Tuning a nanobody against an archaeal DUF655 protein

The target is a DUF655 domain-containing protein from a Micrarchaeota archaeon. Its sequence, which may cover just one domain, is: MEEFAYVLDIVPFGDREGTAVYLIGLKYTLLKAKAKEKVPIKIGQRTYVGKDLEKREIVEKIRGRVDYDNLSEGARQNLKDVLKLIVKEKEKEFVEFLNKAKAISVRTHQLDFIPYVGKKTKKAILAEREKRPFESFEDVKARTGMDPVEAFAEKLYREISGRDVVKFFVVRF

The binder is a nanobody, numbered sequentially rather than by an antibody scheme, and it starts as: QVQLVESGGGLVQAGGSLRLSCAASGFTSINFERYWYRQAPGKEREWVAAIWYNGSFIEYADSVKGRFTISRDNAKNTVYLQMNSLKPEDTAVYYCYVHRGKRYWGQGTQVTVSA

Co-folded model of the target and the binder:
């Protein structure tokens, strides 16, 4: 169950009872909801979507989970940029992934499936983390040239949209 | 730039059928959801049906389920509403609607169902 989510899109007349809002939770669940009337909402806004109705500021009713193809066009177009916000919020988890990424087989490594990480960058990540673990995204960028926000947002986008078969982050419970 | 044009409305007796069309033009792609709304005299606009861009997700208002079918022909950039078993209560102006950065409504097409 998601407790917090980011707004992907706002569609007036997109819900049978008014304005639809599309969201992505911190666990990468895509949601469609009916927005509260007369409340200002912005794309990229972080909001409570949990069971405590008094804490909900913009969502009136959760309509349910949706697939990528059941998002509005605007939500699909905004998804990657909003994922960057989630990646930034979850910096510690993604830095830990880089510190602990491992070989999958004799010929493949988890890093081989991260966008924008070529052979040179992969080599730098492995060498630098052996010296000392990465401490932050800024530390990763300084020591390897990798931009983790861009890379992980793209990876998440590919996993959510079904473009990648190998999934590390978007997992159903 | 964007234009939505409805057609296919008319007068029909109860129990009859009509097929509405909504042709979209002025778009650079077809990757957007389409909505049908209707408005009877003296009433607010009522959501009728929606179809997502690839046709795999469709929703209907409870009042039309089983009688109306929404579909799309992406080659023609056109969405259809097949209305069967029509009732006098279905009498309304039917509007095609799209939201792409702003709200786009068609001009509407009148459907009149006589007893």
């Amino acid at each position: 169950m998601e407790e917090f989510a980011y707004v992907l899109d706002i569609v007036p007349f997109g819900d049978r009872e008014g304005t639809a809002v599309y969201l992505i939770g911190l666990k990468y669940t895509l949601l469609k909801a009916k927005a509260k009337e007369k409340v200002p909402i912005k794309i990229g806004q972080r909001t409570y979507v949990g069971k405590d109705l008094e804490k909900r500021e913009i969502v009136e009713k959760i309509r349910g989970r949706v697939d990528y193809d059941n998002l509005s066009e605007g939500a699909r177009q905004n998804l990657k940029d909003v994922l960057k916000l989630i990646v930034k919020e979850k910096e510690k988890e993604f830095v830990e992934f880089l510190n602990k990424a491992k070989a999958i087989s004799v010929r493949t490594h988890q890093l081989d499936f991260i966008p924008y990480v070529g052979k040179k960058t992969k080599k730098a990540i492995l060498a630098e983390r052996e010296k000392r673990p990465f401490e932050s995204f800024e530390d990763v960028k300084a020591r390897t040239g990798m931009d983790p926000v861009e890379a992980f947002a793209e990876k998440l986008y590919r996993e959510i949209s079904g473009r990648d078969v190998v999934k590390f982050f978007v997992v159903r419970f | 730039q964007v234009q939505l044009v409805e057609s296919g409305g008319g007068l029909v007796q109860a129990g009859g059928s009509l097929r509405l069309s909504c042709a979209a033009s002025g778009f650079t792609s077809i990757n957007f959801e389409r909505y049908w709304y209707r408005q009877a005299p003296g009433k607010e606009r009522e959501w009728v049906a929606a179809i997502w861009y690839n046709g795999s997700f469709i929703e209907y208002a409870d009042s039309v389920k089983g009688r109306f079918t929404i579909s799309r022909d992406n080659a023609k950039n056109t969405v259809y509403l097949q209305m069967n078993s029509l009732k006098p209560e279905d009498t309304a102006v039917y509007y095609c609607y799209v939201h792409r950065g702003k709200r786009y409504w068609g001009q509407g097409t009148q459907v009149t169902v006589s007893a």

The target site has two main parts. A strand and loop from Val11 to Arg16 offer hydrophobic side chains and exposed backbone, while a partly helical stretch from Asp67 to Arg76 is polar and largely acidic. All structures and outcomes here are computed, not measured. Each mutant is compared with the working design, the best nanobody so far, and substitutions are always in the binder.

The first mutant changes Glu33 to Ile in CDR1 and Arg103 to Phe in CDR3. Glu33 touches target Ser72 and hydrogen-bonds to the Glu73 backbone, while Arg103 lies against target Pro12 and Phe13. The pair is strongly disfavored by the calculation, and no reliable pose emerges. Isoleucine's side chain cannot make that hydrogen bond, though either change could be responsible.

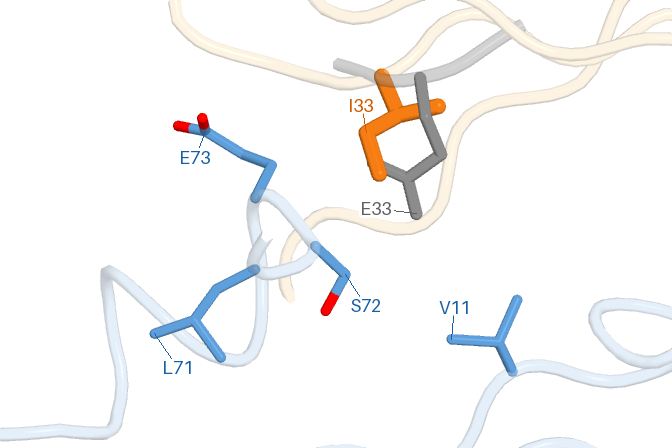
Glu33 to Ile near target Val11, Ser72 and Glu73, with the old side chain gray, the new one orange and target residues blue. The close-ups each come from a single predicted structure, whose polar contacts are dashed; the text goes by what most predictions agree on, which may be fewer bonds.

Next comes Tyr35 to His, at a CDR1 position resting on target Gly14. It comes out far behind in the prediction, with no dependable placement. Glycine leaves the backbone exposed, and a smaller, more polar ring may cover it poorly.

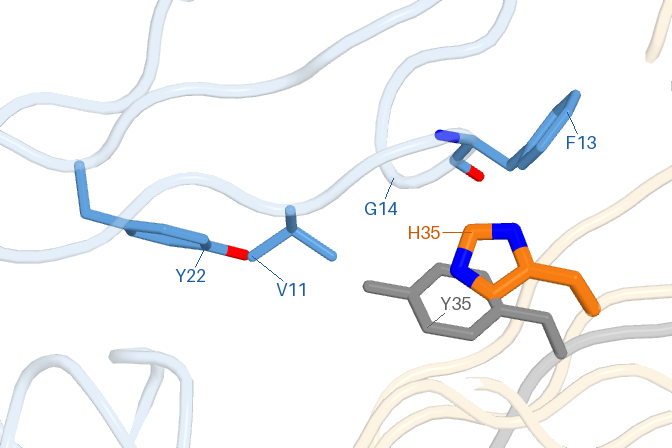
Tyr35 to His near target Phe13 and Gly14.

Glu33 to Gln and Tyr35 to Ile together alter the contacts with target Ser72, Glu73 and Gly14. They are predicted to impair binding severely, leaving the pose uncertain. Glutamine can still hydrogen-bond, so the lost charge or the lost ring may matter more.

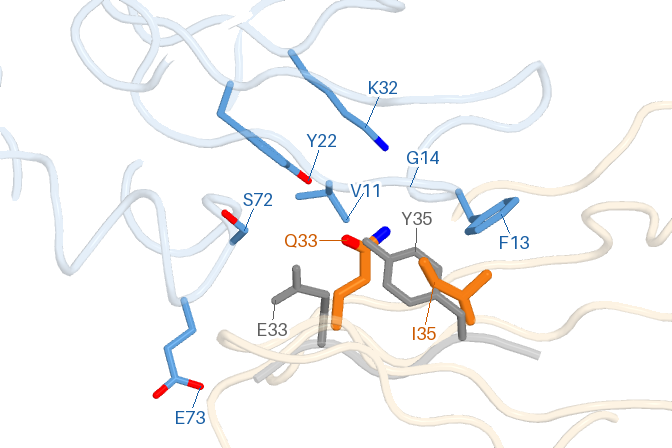
Glu33 to Gln and Tyr35 to Ile near target Gly14, Ser72 and Glu73.

Phe32 to Lys replaces a CDR1 ring that leans on target Glu73. This is computed to be highly unfavorable, and the nanobody finds no settled position. Although lysine could complement the glutamate's charge, the ring's packing or its support of CDR1 probably counts for more.

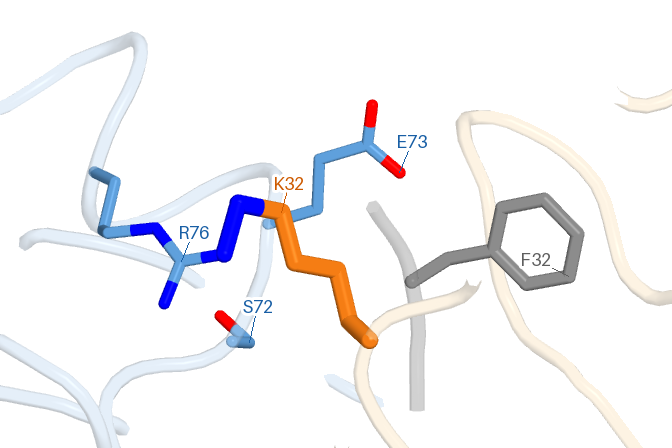
Phe32 to Lys beside target Ser72, Glu73 and Arg76.

In CDR3, His99 to Tyr is paired with Arg100 to Lys. His99 touches target Val11 and Pro12, and Arg100 both packs and forms a salt bridge with target Glu73. The mutant comes out ahead in the prediction and becomes the working design. Tyr99 keeps the same partners, while Lys100 keeps only the salt bridge. Binder Asn31 gains contact with target Glu73, and binder Phe57 loses target Asp69. The larger ring may cover the hydrophobic strand better, but neither substitution is tested alone.

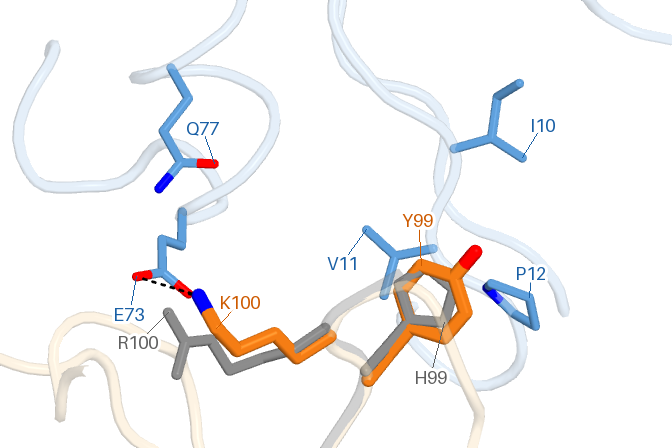
His99 to Tyr and Arg100 to Lys with target Val11, Pro12 and Glu73.

Ser29 to Asn comes with Trp52 to Leu. Ser29 now hydrogen-bonds to target Glu73, and Trp52 in CDR2 rests on target Asn70 and bonds to its backbone. The combination is predicted to be strongly deleterious and yields no trustworthy pose. Leucine lacks both the broad indole ring and its hydrogen-bond donor, a plausible part of the cost.

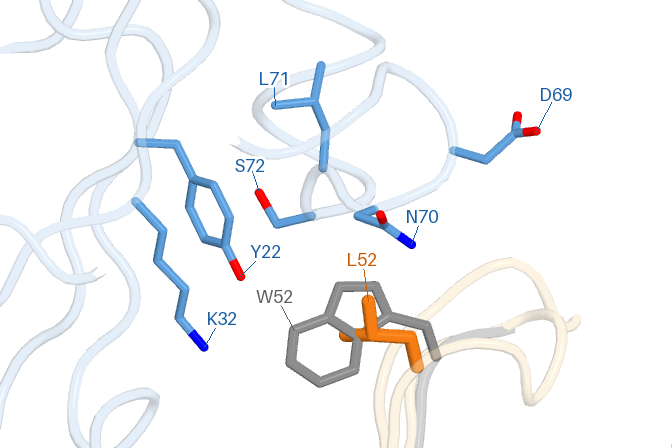
Trp52 to Leu near target Asp69, Asn70 and Leu71.

Another mutant combines Tyr35 to Phe, over target Gly14, with Tyr97 to Gln. Tyr97 in CDR3 lies against target Pro12 and Phe13 and hydrogen-bonds to the Pro12 backbone. The calculation heavily disfavors the pair and cannot place it reliably. Losing a hydroxyl and a ring may loosen the hold on this loop.

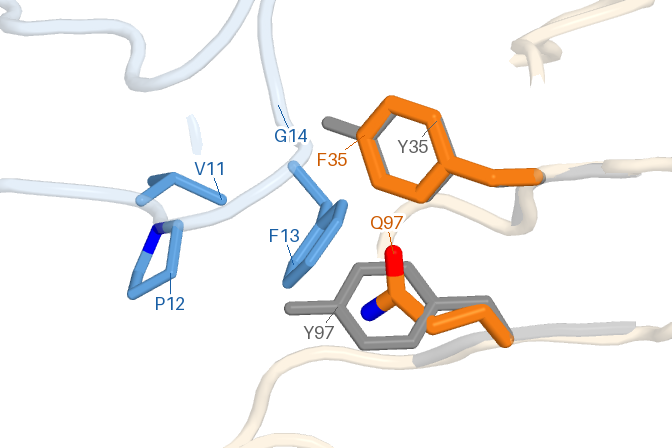
Tyr35 to Phe and Tyr97 to Gln, laid onto the earlier pose, near target Pro12, Phe13 and Gly14.

CDR2 takes Tyr53 to Gln and Phe57 to Trp. Tyr53 touches target Asp69 and Arg76, hydrogen-bonding to the former, and Phe57 touches target Asn70. The result is computed to be very unfavorable. Yet Gln53 bonds to both partners and Trp57 still meets Asn70, with only binder Asn31 losing target Glu73. These contacts do not explain so large a drop.

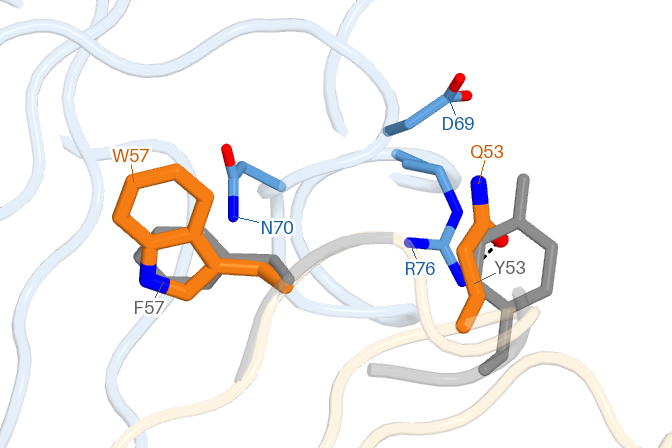
Tyr53 to Gln and Phe57 to Trp with target Asp69, Asn70 and Arg76.

Asn31 to Ile is tried with Arg103 to Tyr. Asn31 touches target Glu73 and bonds through its own backbone to target Arg76, while Arg103 covers target Pro12 and Phe13. This mutant falls far behind in the prediction. Tyr103 keeps both partners, but Ile31 makes no lasting contact, which suggests, without proving, that the trouble lies in CDR1.

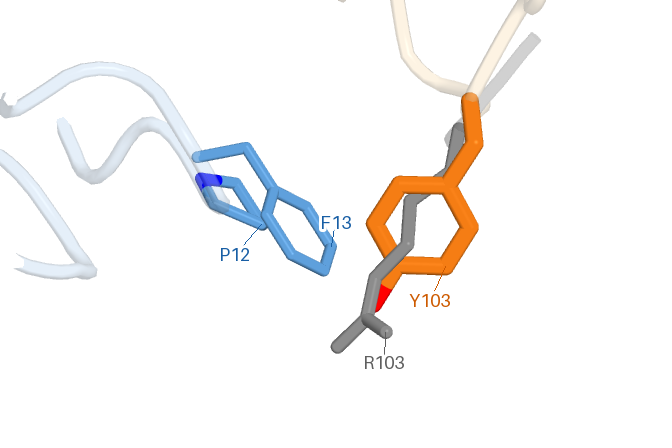
Arg103 to Tyr beside target Pro12 and Phe13.

Phe57 to Trp and Tyr97 to Trp enlarge one ring on target Asn70 and another on target Pro12 and Phe13. They are predicted to impair binding greatly, and no convincing complex forms. Crowding or the loss of the Tyr97 hydroxyl could be the cause.

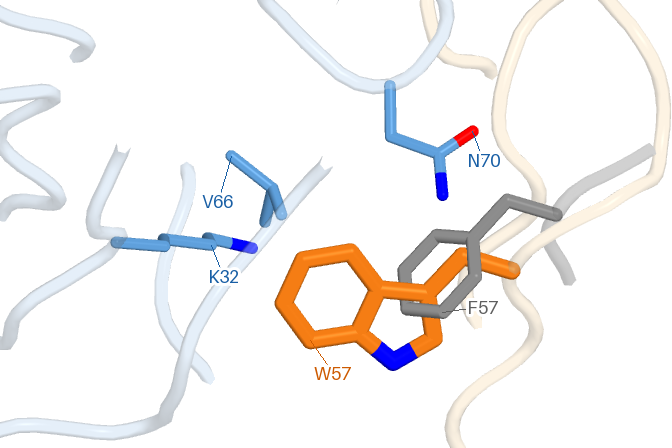
Phe57 to Trp near target Lys32, Val66 and Asn70.

Asn31 to Leu and Tyr35 to Asp change the residues meeting target Glu73, Arg76 and Gly14. The calculation strongly disfavors them, and the pose is unresolved. Aspartate removes a ring and puts charge near a hydrophobic patch, which probably contributes.

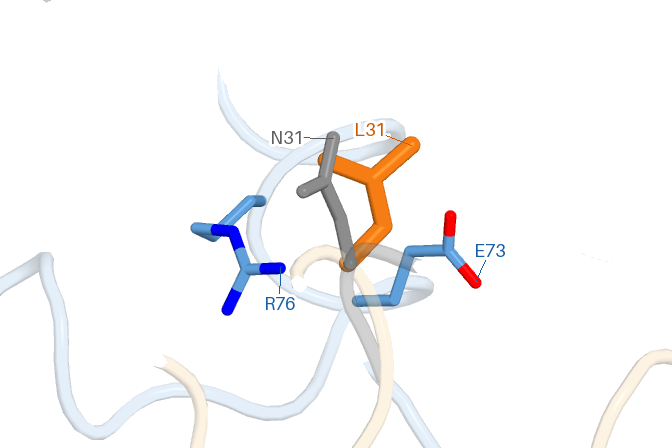
Asn31 to Leu, laid onto the earlier pose, near target Glu73 and Arg76.

Phe57 to Tyr, at target Asn70, is combined with Arg103 to Lys, at target Pro12 and Phe13. The pair is predicted to improve binding, and both join the working design. Tyr57 touches target Asp67, Asp69 and Asn70 and hydrogen-bonds to Asp67, while Lys103 retains arginine's partners. A hydroxyl donating to a carboxylate is an appealing explanation, although the lysine may also help.

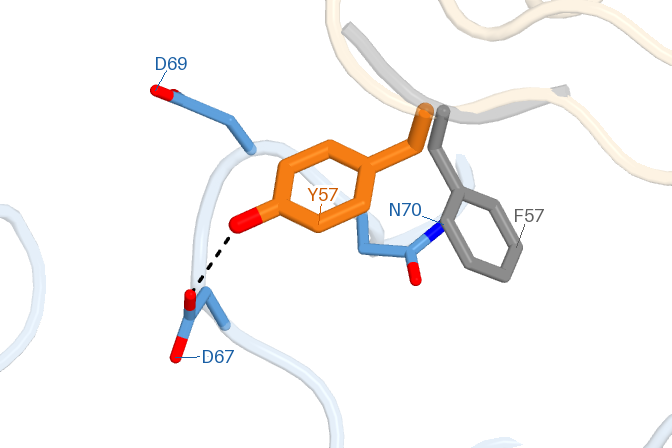
Phe57 to Tyr with target Asp67, Asp69 and Asn70.

Tyr57 to Leu then replaces that ring on target Asp67, Asp69 and Asn70. It is predicted to be highly deleterious. Leu57 reaches only Asn70, and binder Asn54 loses a hydrogen bond to Asp69, though binder Ser56 gains one to Asn70. Tyrosine's reach and hydroxyl appear to suit this acidic patch.

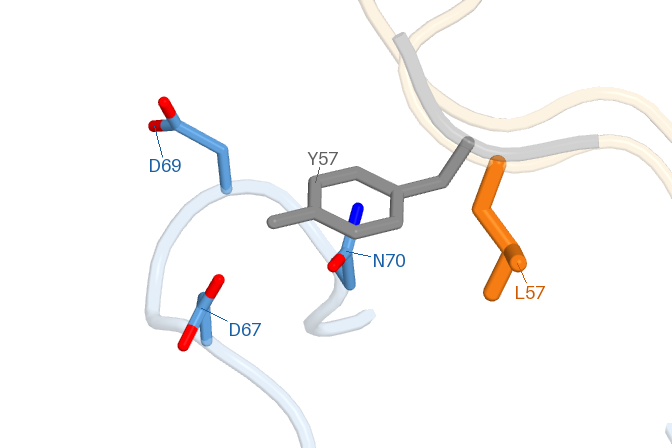
Tyr57 to Leu with target Asp67, Asp69 and Asn70.

Tyr35 to Phe, now alone, removes the hydroxyl from the ring on target Gly14. It comes out behind in the prediction. Phe35 still meets Gly14, and binder Ser56 gains a bond to target Asn70. However, binder Phe32 leaves target Glu73, and target Asp69 loses packing from binder Tyr53 and its bond with binder Asn54. The hydroxyl may help seat the whole nanobody.

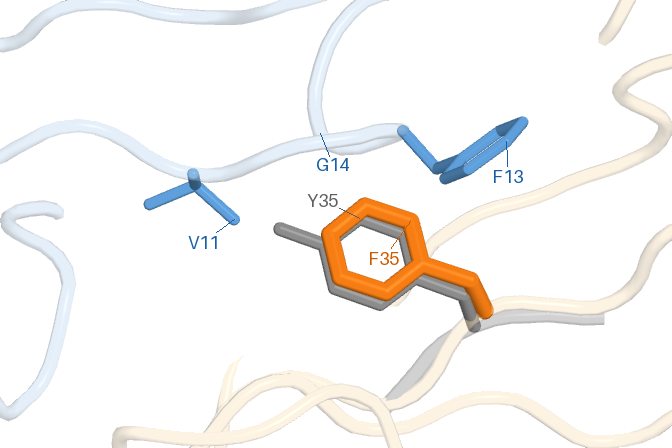
Tyr35 to Phe near target Val11, Phe13 and Gly14.

Ser29 to Phe replaces the CDR1 serine that hydrogen-bonds to target Glu73. It is favored by the calculation and enters the working design. Phe29 has no consistent target contact, and binder Lys100 loses its salt bridge to Glu73. The contacts do not account for the gain, though a change in loop shape is possible.

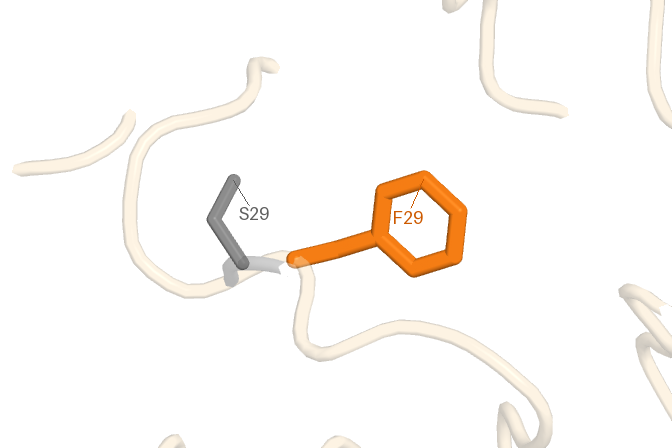
Ser29 to Phe, with the old binder laid onto the new pose and no target residue close enough to draw.

Phe32 to Asn and Tyr97 to Val replace the ring on target Glu73 and the one on target Pro12 and Phe13. The mutant is computed to be strongly unfavorable and lacks a credible pose. Smaller side chains may leave gaps at both patches.

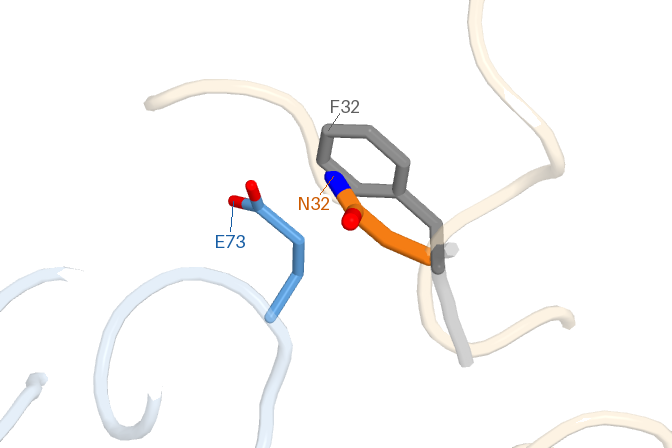
Phe32 to Asn, laid onto the earlier pose, beside target Glu73.

Tyr35 to Lys and Tyr97 to Glu put charges where rings meet target Pro12, Phe13 and Gly14. They are predicted to impair binding sharply, with no clear binding position. This nonpolar surface probably offers little compensation for stripping water from charged groups.

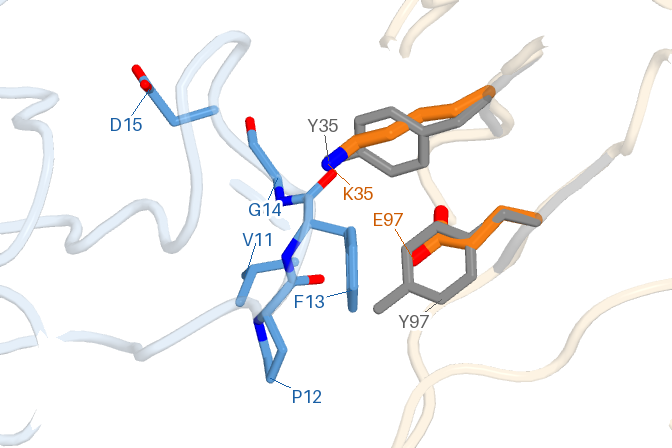
Tyr35 to Lys and Tyr97 to Glu, laid onto the earlier pose, near target Val11 through Asp15.

The best design carries Ser29 to Phe, Phe57 to Tyr, His99 to Tyr, Arg100 to Lys and Arg103 to Lys. It comes out far ahead of the start in the prediction, with a confidently modelled interface. Its sequence is: QVQLVESGGGLVQAGGSLRLSCAASGFTFINFERYWYRQAPGKEREWVAAIWYNGSYIEYADSVKGRFTISRDNAKNTVYLQMNSLKPEDTAVYYCYVYKGKKYWGQGTQVTVSA

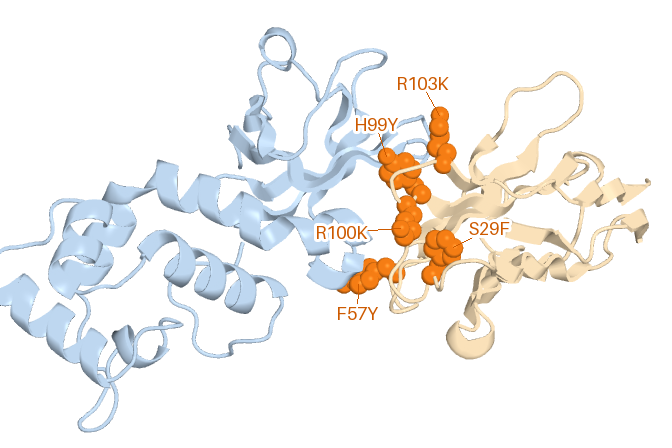
The final complex, with the target pale blue, the binder pale orange and side chains that differ from the start as orange spheres.

Against target Val11 through Gly14, the predictions favor an aromatic binder face: tyrosines at 35, 97 and 99, with Lys103 alongside. The evidence is clearest for Tyr35, where even phenylalanine falls short. Framework Tyr37, Trp47 and Trp105 also meet this loop, and binder Glu59 pairs with target Lys32, but none of these is varied.

Against the polar stretch, the predictions favor rings that also donate hydrogen bonds, at binder Trp52, Tyr53 and especially Tyr57, along with keeping Asn31, Phe32 and Glu33. They prefer phenylalanine to serine at 29, for unclear reasons, and do not require a salt bridge to target Glu73. Many of these preferences rest on paired substitutions, but the computed pattern is consistent: avoid trading interface rings for aliphatic, small polar or charged side chains, and do not assume that a bigger ring or an extra hydrogen bond will help.